# Side-chain swaps in a minibinder for an ACC oxidase homolog

The target is 1-aminocyclopropane-1-carboxylate (ACC) oxidase homolog 1 from Rosaceae, possibly a single domain of it.

Target sequence: MFDEMPERDAFAWTTMSIKLSGHYYPACPEPDLTLGTIKHSDPSLLTLVLQDKSNGLQVLHNDQWVDVPAVDEAFVANIGDFMQLLSNDKFKSVEHRVLATSLGKPRISAATFFLPCAKDIHKPCGPIKELLSDNSPPIYRITSYAEFMSHYTVEGQIGVRALPHFKL

Starting minibinder, 87 residues: MEREREIYEATFRFKVSGKRYRVRMTVYVLVDDDDDDDDDVVVYAIIHVSSDDDDDDDDDDYVLVMTKIFVFFLEALAEILELRKRQ

Predicted complex (target, then binder):
């Protein structure tokens, strides 16, 4: 056993908010021509998606779509944009998409989003000091989750990711 | 050729409201070809959650259980970063 698992200096929020969302993807008559969702990244700290067996989830890596296995009754964990900011790019938020099903059956998924709680959304945040070094200086300016979400919402309307706006 | 990826596994146990939970995490780290030097990692994980007691009145426990999973996932990520540094 690891010892008493020494606790590292984590981000200092005292509480988190959890948001649950259900998604229904109707069966697509022409699945080869249609996506279930468009390519996007999540703005959260972390997203857990409970899958059914016909998931269709792909993550983008090195300009290639990688299939995420559909394991029934398991969560898929994706890192969100705000975690990428706080981790100073040590953990990257992936763009992902959901393909339409080819079996003519609808699919259902449930997502749990981990977010700063309402009392902390204006709290100044930036890359966690424990992840910074002379060879890894901060990449992002100090901001708040509320400011980040404001840009995420606006930039999404024009197809632009929010993270580059926050780079130093 | 198959893409290189690294696979990390961890198991955590905890109690919420007298109910015991087991969480198994498999974290997949997608490795870039052009860089071994750079420590940024792209990950996804598959997380199985089970409990010994299947009395299921415990909607109030969902937030507590998910918060525990979040914390354990962060600990797993931190450990992966440390292991990669030691190479």
């Amino acid at each position: 056993m690891f010892d008493e698992m020494p606790e590292r200096d984590a981000f200092a929020w005292t509480t988190m908010s959890i948001k649950l969302s259900g998604h229904y993807y109707p069966a697509c008559p022409e699945p080869d021509l249609t996506l279930g969702t468009i390519k996007h990244s999540d703005p959260s700290l972390l997203t857990l998606v409970l899958q059914d067996k016909s998931n269709g989830l792909q993550v983008l890596h090195n300009d290639q779509w990688v299939d995420v296995p559909a394991v029934d009754e398991a969560f898929v964990a994706n890192i969100g944009d705000f975690m990428q900011l706080l981790s100073n790019d040590k953990f990257k938020s992936v763009e992902h998409r959901v393909l339409a099903t080819s079996l003519g059956k609808p699919r259902i998924s449930a997502a749990t989003f981990f977010l700063p709680c309402a009392k902390d959304i204006h709290k100044p945040c930036g890359p966690i000091k424990e992840l910074l070094s002379d060879n890894s200086p901060p990449i992002y300016r100090i901001t708040s989750y509320a400011e980040f979400m404001s840009h995420y919402t606006v930039e999404g309307q024009i197809g632009v990711r929010a993270l580059p706006h926050f780079k130093l | 050729m198959e893409r290189e990826r690294e696979i990390y596994e961890a198991t955590f146990r905890f109690k919420v409201s007298g109910k015991r939970y087991r969480v198994r995490m498999t974290v997949y780290v997608l490795v870039d070809d052009d860089d071994d030097d750079d420590d940024d990692v792209v990950v996804y994980a598959i997380i199985h959650v089970s409990s010994d007691d299947d009395d299921d009145d415990d909607d109030d426990d969902y937030v507590l259980v998910m918060t525990k999973i979040f914390v354990f996932f962060l600990e797993a990520l931190a450990e992966i970063l440390e292991l990669r540094k030691r190479q």

The binder's third strand pairs through backbone hydrogen bonds with target Phe75 and Ala77, and the preceding loop does likewise with target Lys90 and Lys92. Alongside, the binder helix covers a hydrophobic surface that includes target Leu46, Ile79, Met83, Phe91 and Phe114.

All structures and binding changes here are computed, and none is measured experimentally. Each round makes swaps in the parent sequence, the best binder so far.

## The helix and its neighboring strand

Round 1 combines p.Ile47Leu and p.Phe70Ile, and is predicted to destabilize the complex. Binder Phe70 reaches target Met16, Leu45, Leu46, Met83 and Phe114, whereas isoleucine retains only Leu46 and Phe114. Binder Leu47 keeps its backbone bond and adds packing against target Phe75 and Ala77, but binder Val41 loses its bond to target Lys90. The missing ring is a plausible cause, though neither swap is isolated.

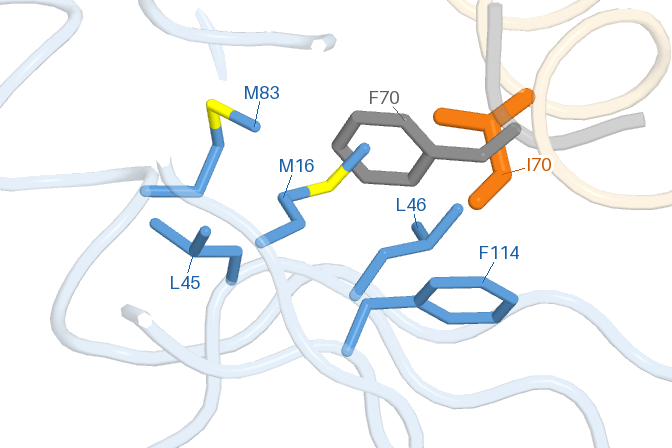
The p.Phe70Ile swap, with the old side chain in gray, the new in orange, and target Met16, Leu45, Leu46, Met83 and Phe114 in blue. These views use one predicted model apiece and draw its polar contacts as dashes; the text follows the consensus of the predictions, so the two can differ.

Round 2 makes p.Ala78Phe, and the predicted effect is positive. Alanine at this helix position has no lasting partner, while phenylalanine reaches target Arg8, Phe11 and Leu131. Binder Leu74 also picks up target Phe11. The larger side chain probably buries nonpolar surface that alanine leaves open. This design becomes the parent sequence.

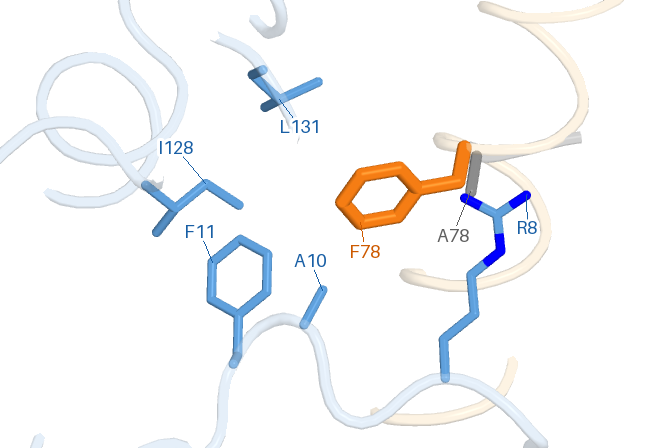
The p.Ala78Phe swap beside target Arg8, Phe11 and Leu131.

Round 3 pairs p.Ile46Lys with p.Met66Leu, with a negative predicted effect. On the binder strand, Lys46 still rests against target Val71. On the helix, Leu66 keeps target Phe114 but trades target Phe75 for Ile18. Binder Asp39 also loses its salt bridge to target Lys90. Flexible methionine may fit better than branched leucine, or lysine may support the strand less well than isoleucine.

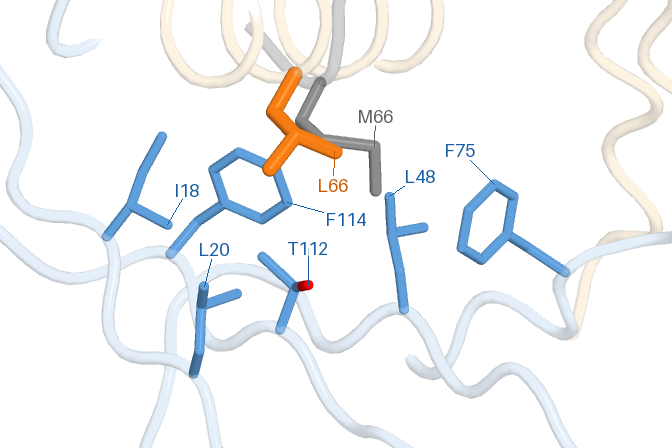
The p.Met66Leu swap among target Ile18, Phe75 and Phe114.

## The acidic loop and the middle of the helix

In round 4, p.Asp39Asn and p.Phe70Ile are together predicted to destabilize the complex. Neutral Asn39 in the binder loop stays against target Lys90 but cannot form the salt bridge. Binder Ile70 gains target Leu48 while again giving up Met16, Leu45 and Met83. This second setback suggests that the patch prefers a broad ring, although the lost charge may contribute.

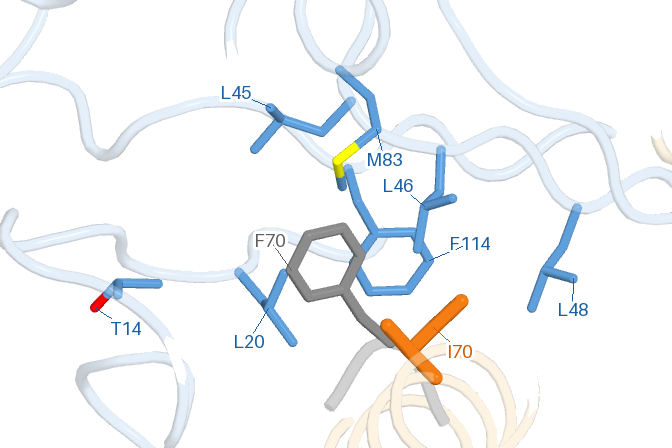
The p.Phe70Ile swap with target Leu45, Leu46, Leu48, Met83 and Phe114.

Round 5 introduces p.Asp39Gln and p.Phe73Ile; the predicted effect is negative. Binder Gln39 only grazes target Lys90, without a salt bridge. On the helix, Ile73 keeps target Leu46 but meets Leu48 in place of Ala77. Either the missing charge or the shorter hydrophobic reach could be responsible.

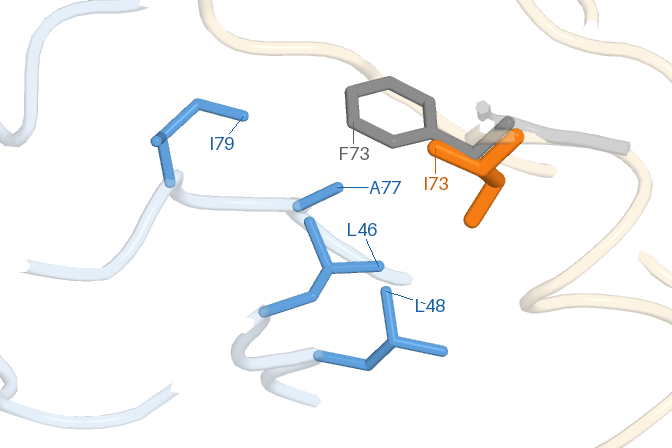
The p.Phe73Ile swap near target Leu46, Leu48, Ala77 and Ile79.

Round 6, p.Ile69Leu, leaves predicted stability essentially unchanged. Isoleucine at this helix position merely brushes target Leu48, while leucine settles against both Leu48 and Phe75. The added packing brings no evident benefit, and the parent sequence stays.

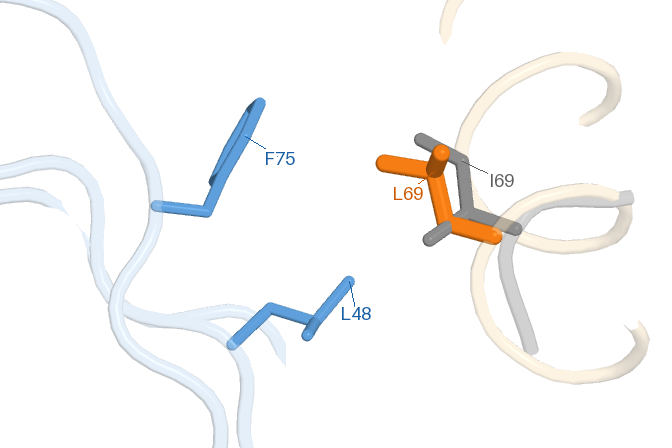
The p.Ile69Leu swap next to target Leu48 and Phe75.

## Around the target's pairing strand

Round 7 combines p.Ala45Lys and p.Met66Tyr, and is predicted to destabilize the complex severely. In the parent sequence, Ala45 bonds to the backbone of target Ala77, and Met66 lies against target Phe75 and Phe114. The variant cannot be placed reliably, so its contacts are unknown. Crowding by either larger side chain is possible but remains conjecture.

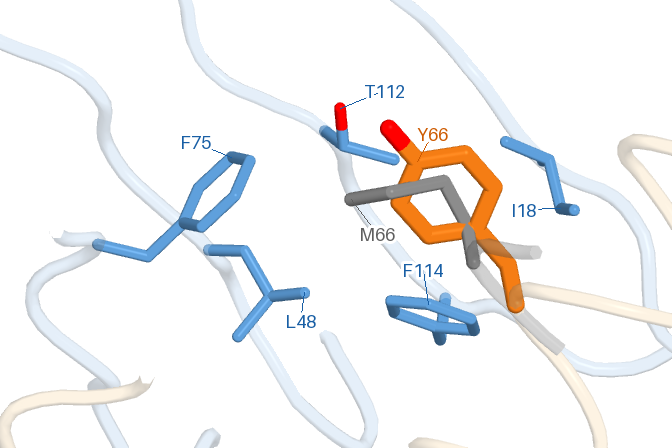
The p.Met66Tyr swap with target Phe75, Thr112 and Phe114.

For round 8, p.Leu30Val with p.Met66Lys, the predicted effect is strongly negative. Val30, on the binder's second strand, preserves the contact with target His61. Binder Lys66 keeps target Phe75 and hydrogen-bonds to Thr112, but leaves Phe114. Backbone bonds from binder Val31 to target His61 and from binder Val41 to target Lys90 also disappear. A charge in hydrophobic surroundings probably costs more than a hydrogen bond repays, though the valine may share the blame.

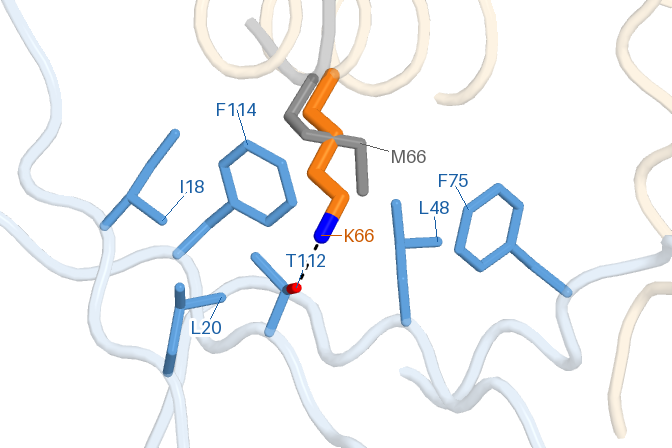
The p.Met66Lys swap among target Phe75, Thr112 and Phe114.

Round 9 tests p.Ile47Ala, which is predicted to destabilize the complex. The strand's backbone bond to target Phe75 survives, yet binder Met66 loses target Phe114 and binder Phe70 loses target Leu45. Isoleucine favors strand structure and may also brace the helix, so its role could be indirect.

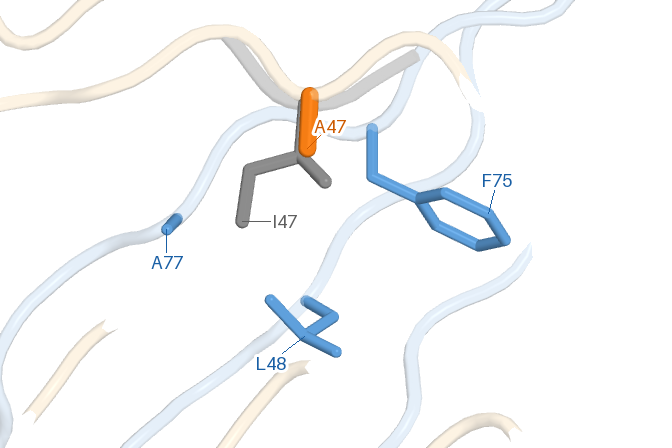
The p.Ile47Ala swap beside target Leu48, Phe75 and Ala77.

## The helix and the target's N-terminal region

Round 10 makes p.Phe78Val, and the predicted effect is neutral. The ring's contacts with target Arg8, Phe11 and Leu131 vanish, and valine only skims target Phe91. New packing elsewhere, including binder Asp40 against target Lys90 and binder Val41 against target Phe91, may compensate. A ring therefore seems optional here, although the parent sequence keeps Phe78.

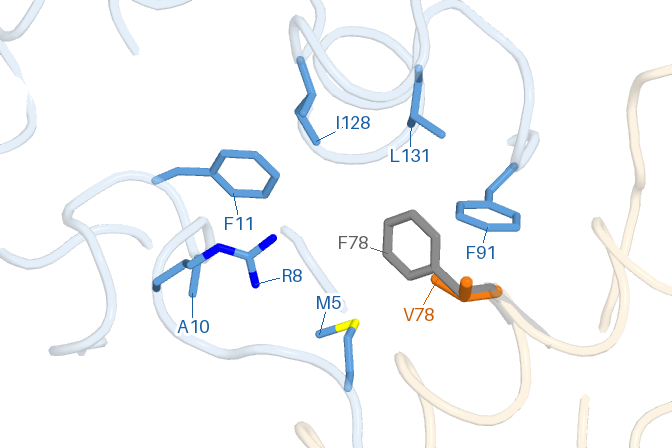
The p.Phe78Val swap with target Arg8, Phe11, Phe91 and Leu131.

In round 11, p.Lys68Tyr makes no appreciable difference to predicted stability. Neither side chain holds a consistent target contact, which suggests that this helix position lies outside the interface. The swap is dropped.

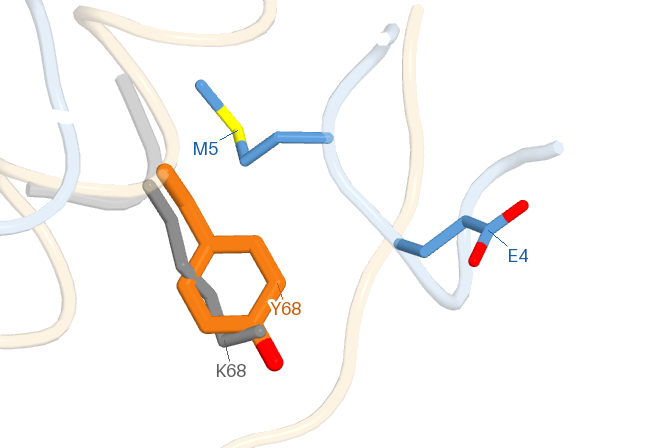
The p.Lys68Tyr swap with target Glu4 and Met5.

Round 12, p.Leu74Ala, has a negative predicted effect. Leucine on the binder helix spans target Phe11 and Met83, while alanine retains only Phe11. Shortening the side chain likely leaves a gap in the hydrophobic packing.

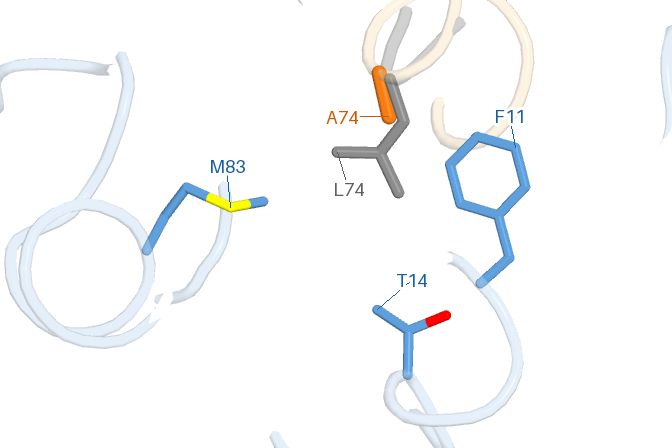
The p.Leu74Ala swap near target Phe11, Thr14 and Met83.

Round 13 introduces p.Glu75Gln, and predicted stability holds level. Glutamate at this helix position has no regular partner in the parent sequence. Glutamine lies against target Met5 and Arg8 and hydrogen-bonds to the backbone of target Pro6 and Arg8. These bonds may simply replace bonds to water, and the swap is not kept.

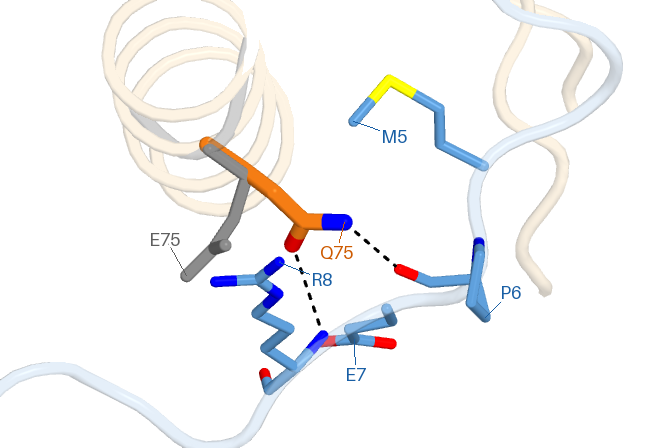
The p.Glu75Gln swap beside target Met5, Pro6 and Arg8.

Round 14 reverses that charge with p.Glu75Lys; the predicted effect is negligible. Where glutamate has no settled contact, lysine makes a glancing one with target Glu7. Binder Asp39 loses its salt bridge to target Lys90, which suggests that this bridge is dispensable on its own. The parent sequence stands.

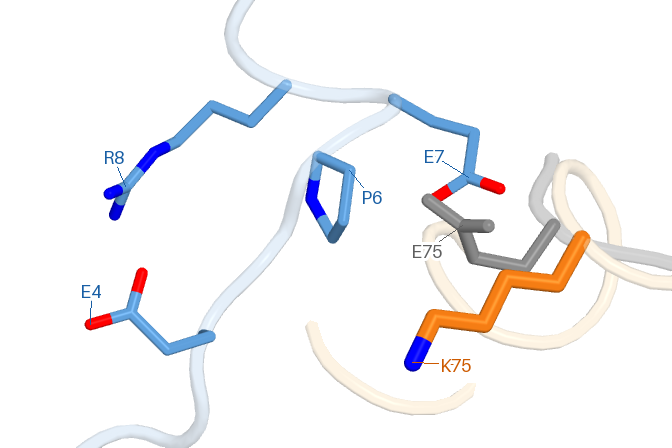
The p.Glu75Lys swap near target Glu4, Glu7 and Arg8.

## The surface around target Leu46 and Met83

Round 15 pairs p.Phe12Lys with p.Leu74Phe and is predicted to stabilize the complex. Position 12, on the binder's first strand, has no persistent target contact before or after. Binder Phe74 keeps target Met83 and exchanges Phe11 for Leu46 and Phe91, while binder Phe73 gains target Ile79. Fuller hydrophobic packing is the likely explanation, but an indirect contribution from binder Lys12 cannot be excluded. Both swaps enter the parent sequence.

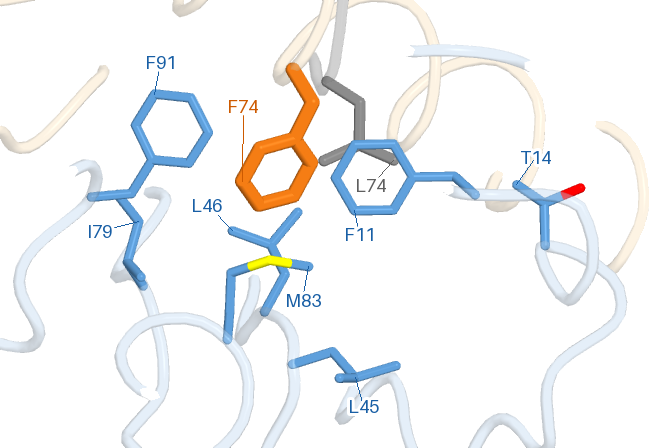
The p.Leu74Phe swap among target Phe11, Leu46, Met83 and Phe91.

Round 16 applies p.Phe73Ile and p.Phe74Val, and the predicted effect is negative. Binder Ile73 holds target Leu46 but loses Ala77 and Ile79. Binder Val74 loses target Leu46 and Phe91 and scarcely reaches Met83. These smaller, beta-branched residues probably underfill the surface and suit a helix less well, though their separate effects are unresolved.

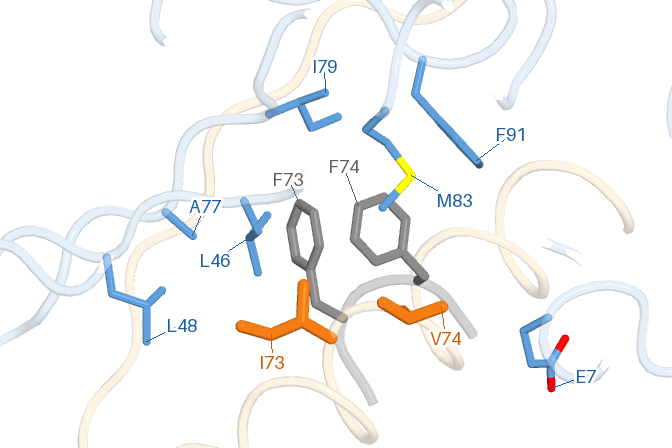
The p.Phe74Val and p.Phe73Ile swaps with target Leu46, Ala77, Ile79, Met83 and Phe91.

## The whole interface

The best design comes from round 15 and carries p.Phe12Lys, p.Leu74Phe and p.Ala78Phe. Its complex is confidently modelled and is predicted to be much more stable than the starting one.

Final sequence: MEREREIYEATKRFKVSGKRYRVRMTVYVLVDDDDDDDDDVVVYAIIHVSSDDDDDDDDDDYVLVMTKIFVFFFEALFEILELRKRQ

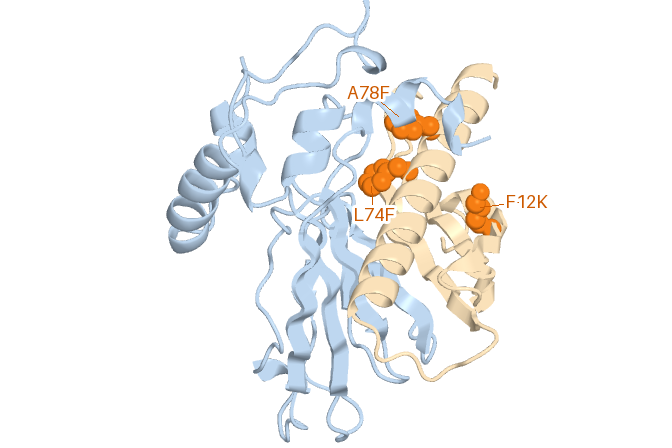
The final complex, with the target in pale blue, the binder in pale orange and side chains that differ from the start as orange spheres.

The predictions favor a binder that pairs a strand with the target and lays a hydrophobic helix beside it. Binder Val41, Ala45 and Ile47 supply backbone bonds, and isoleucine is preferred over alanine at 47. Binder Asp39 and Asp40 complement target Lys90 and Lys92, though the Asp39 bridge appears nonessential.

On the helix, the favored pattern is methionine at 66, against target Phe75 and Phe114, and phenylalanine at 70, 73 and 74, around target Leu46. The case for bulk is most direct at 74, while the evidence at 66, 70 and 73 comes entirely from paired swaps. At 78, phenylalanine improves on alanine, and valine does about as well as phenylalanine. The swaps tried at 68, 69 and 75 change little, even when they add contacts.

The predictions argue against shrinking the central hydrophobic side chains. They argue most strongly against lysine at binder 45 combined with tyrosine at 66, and valine at 30 combined with lysine at 66.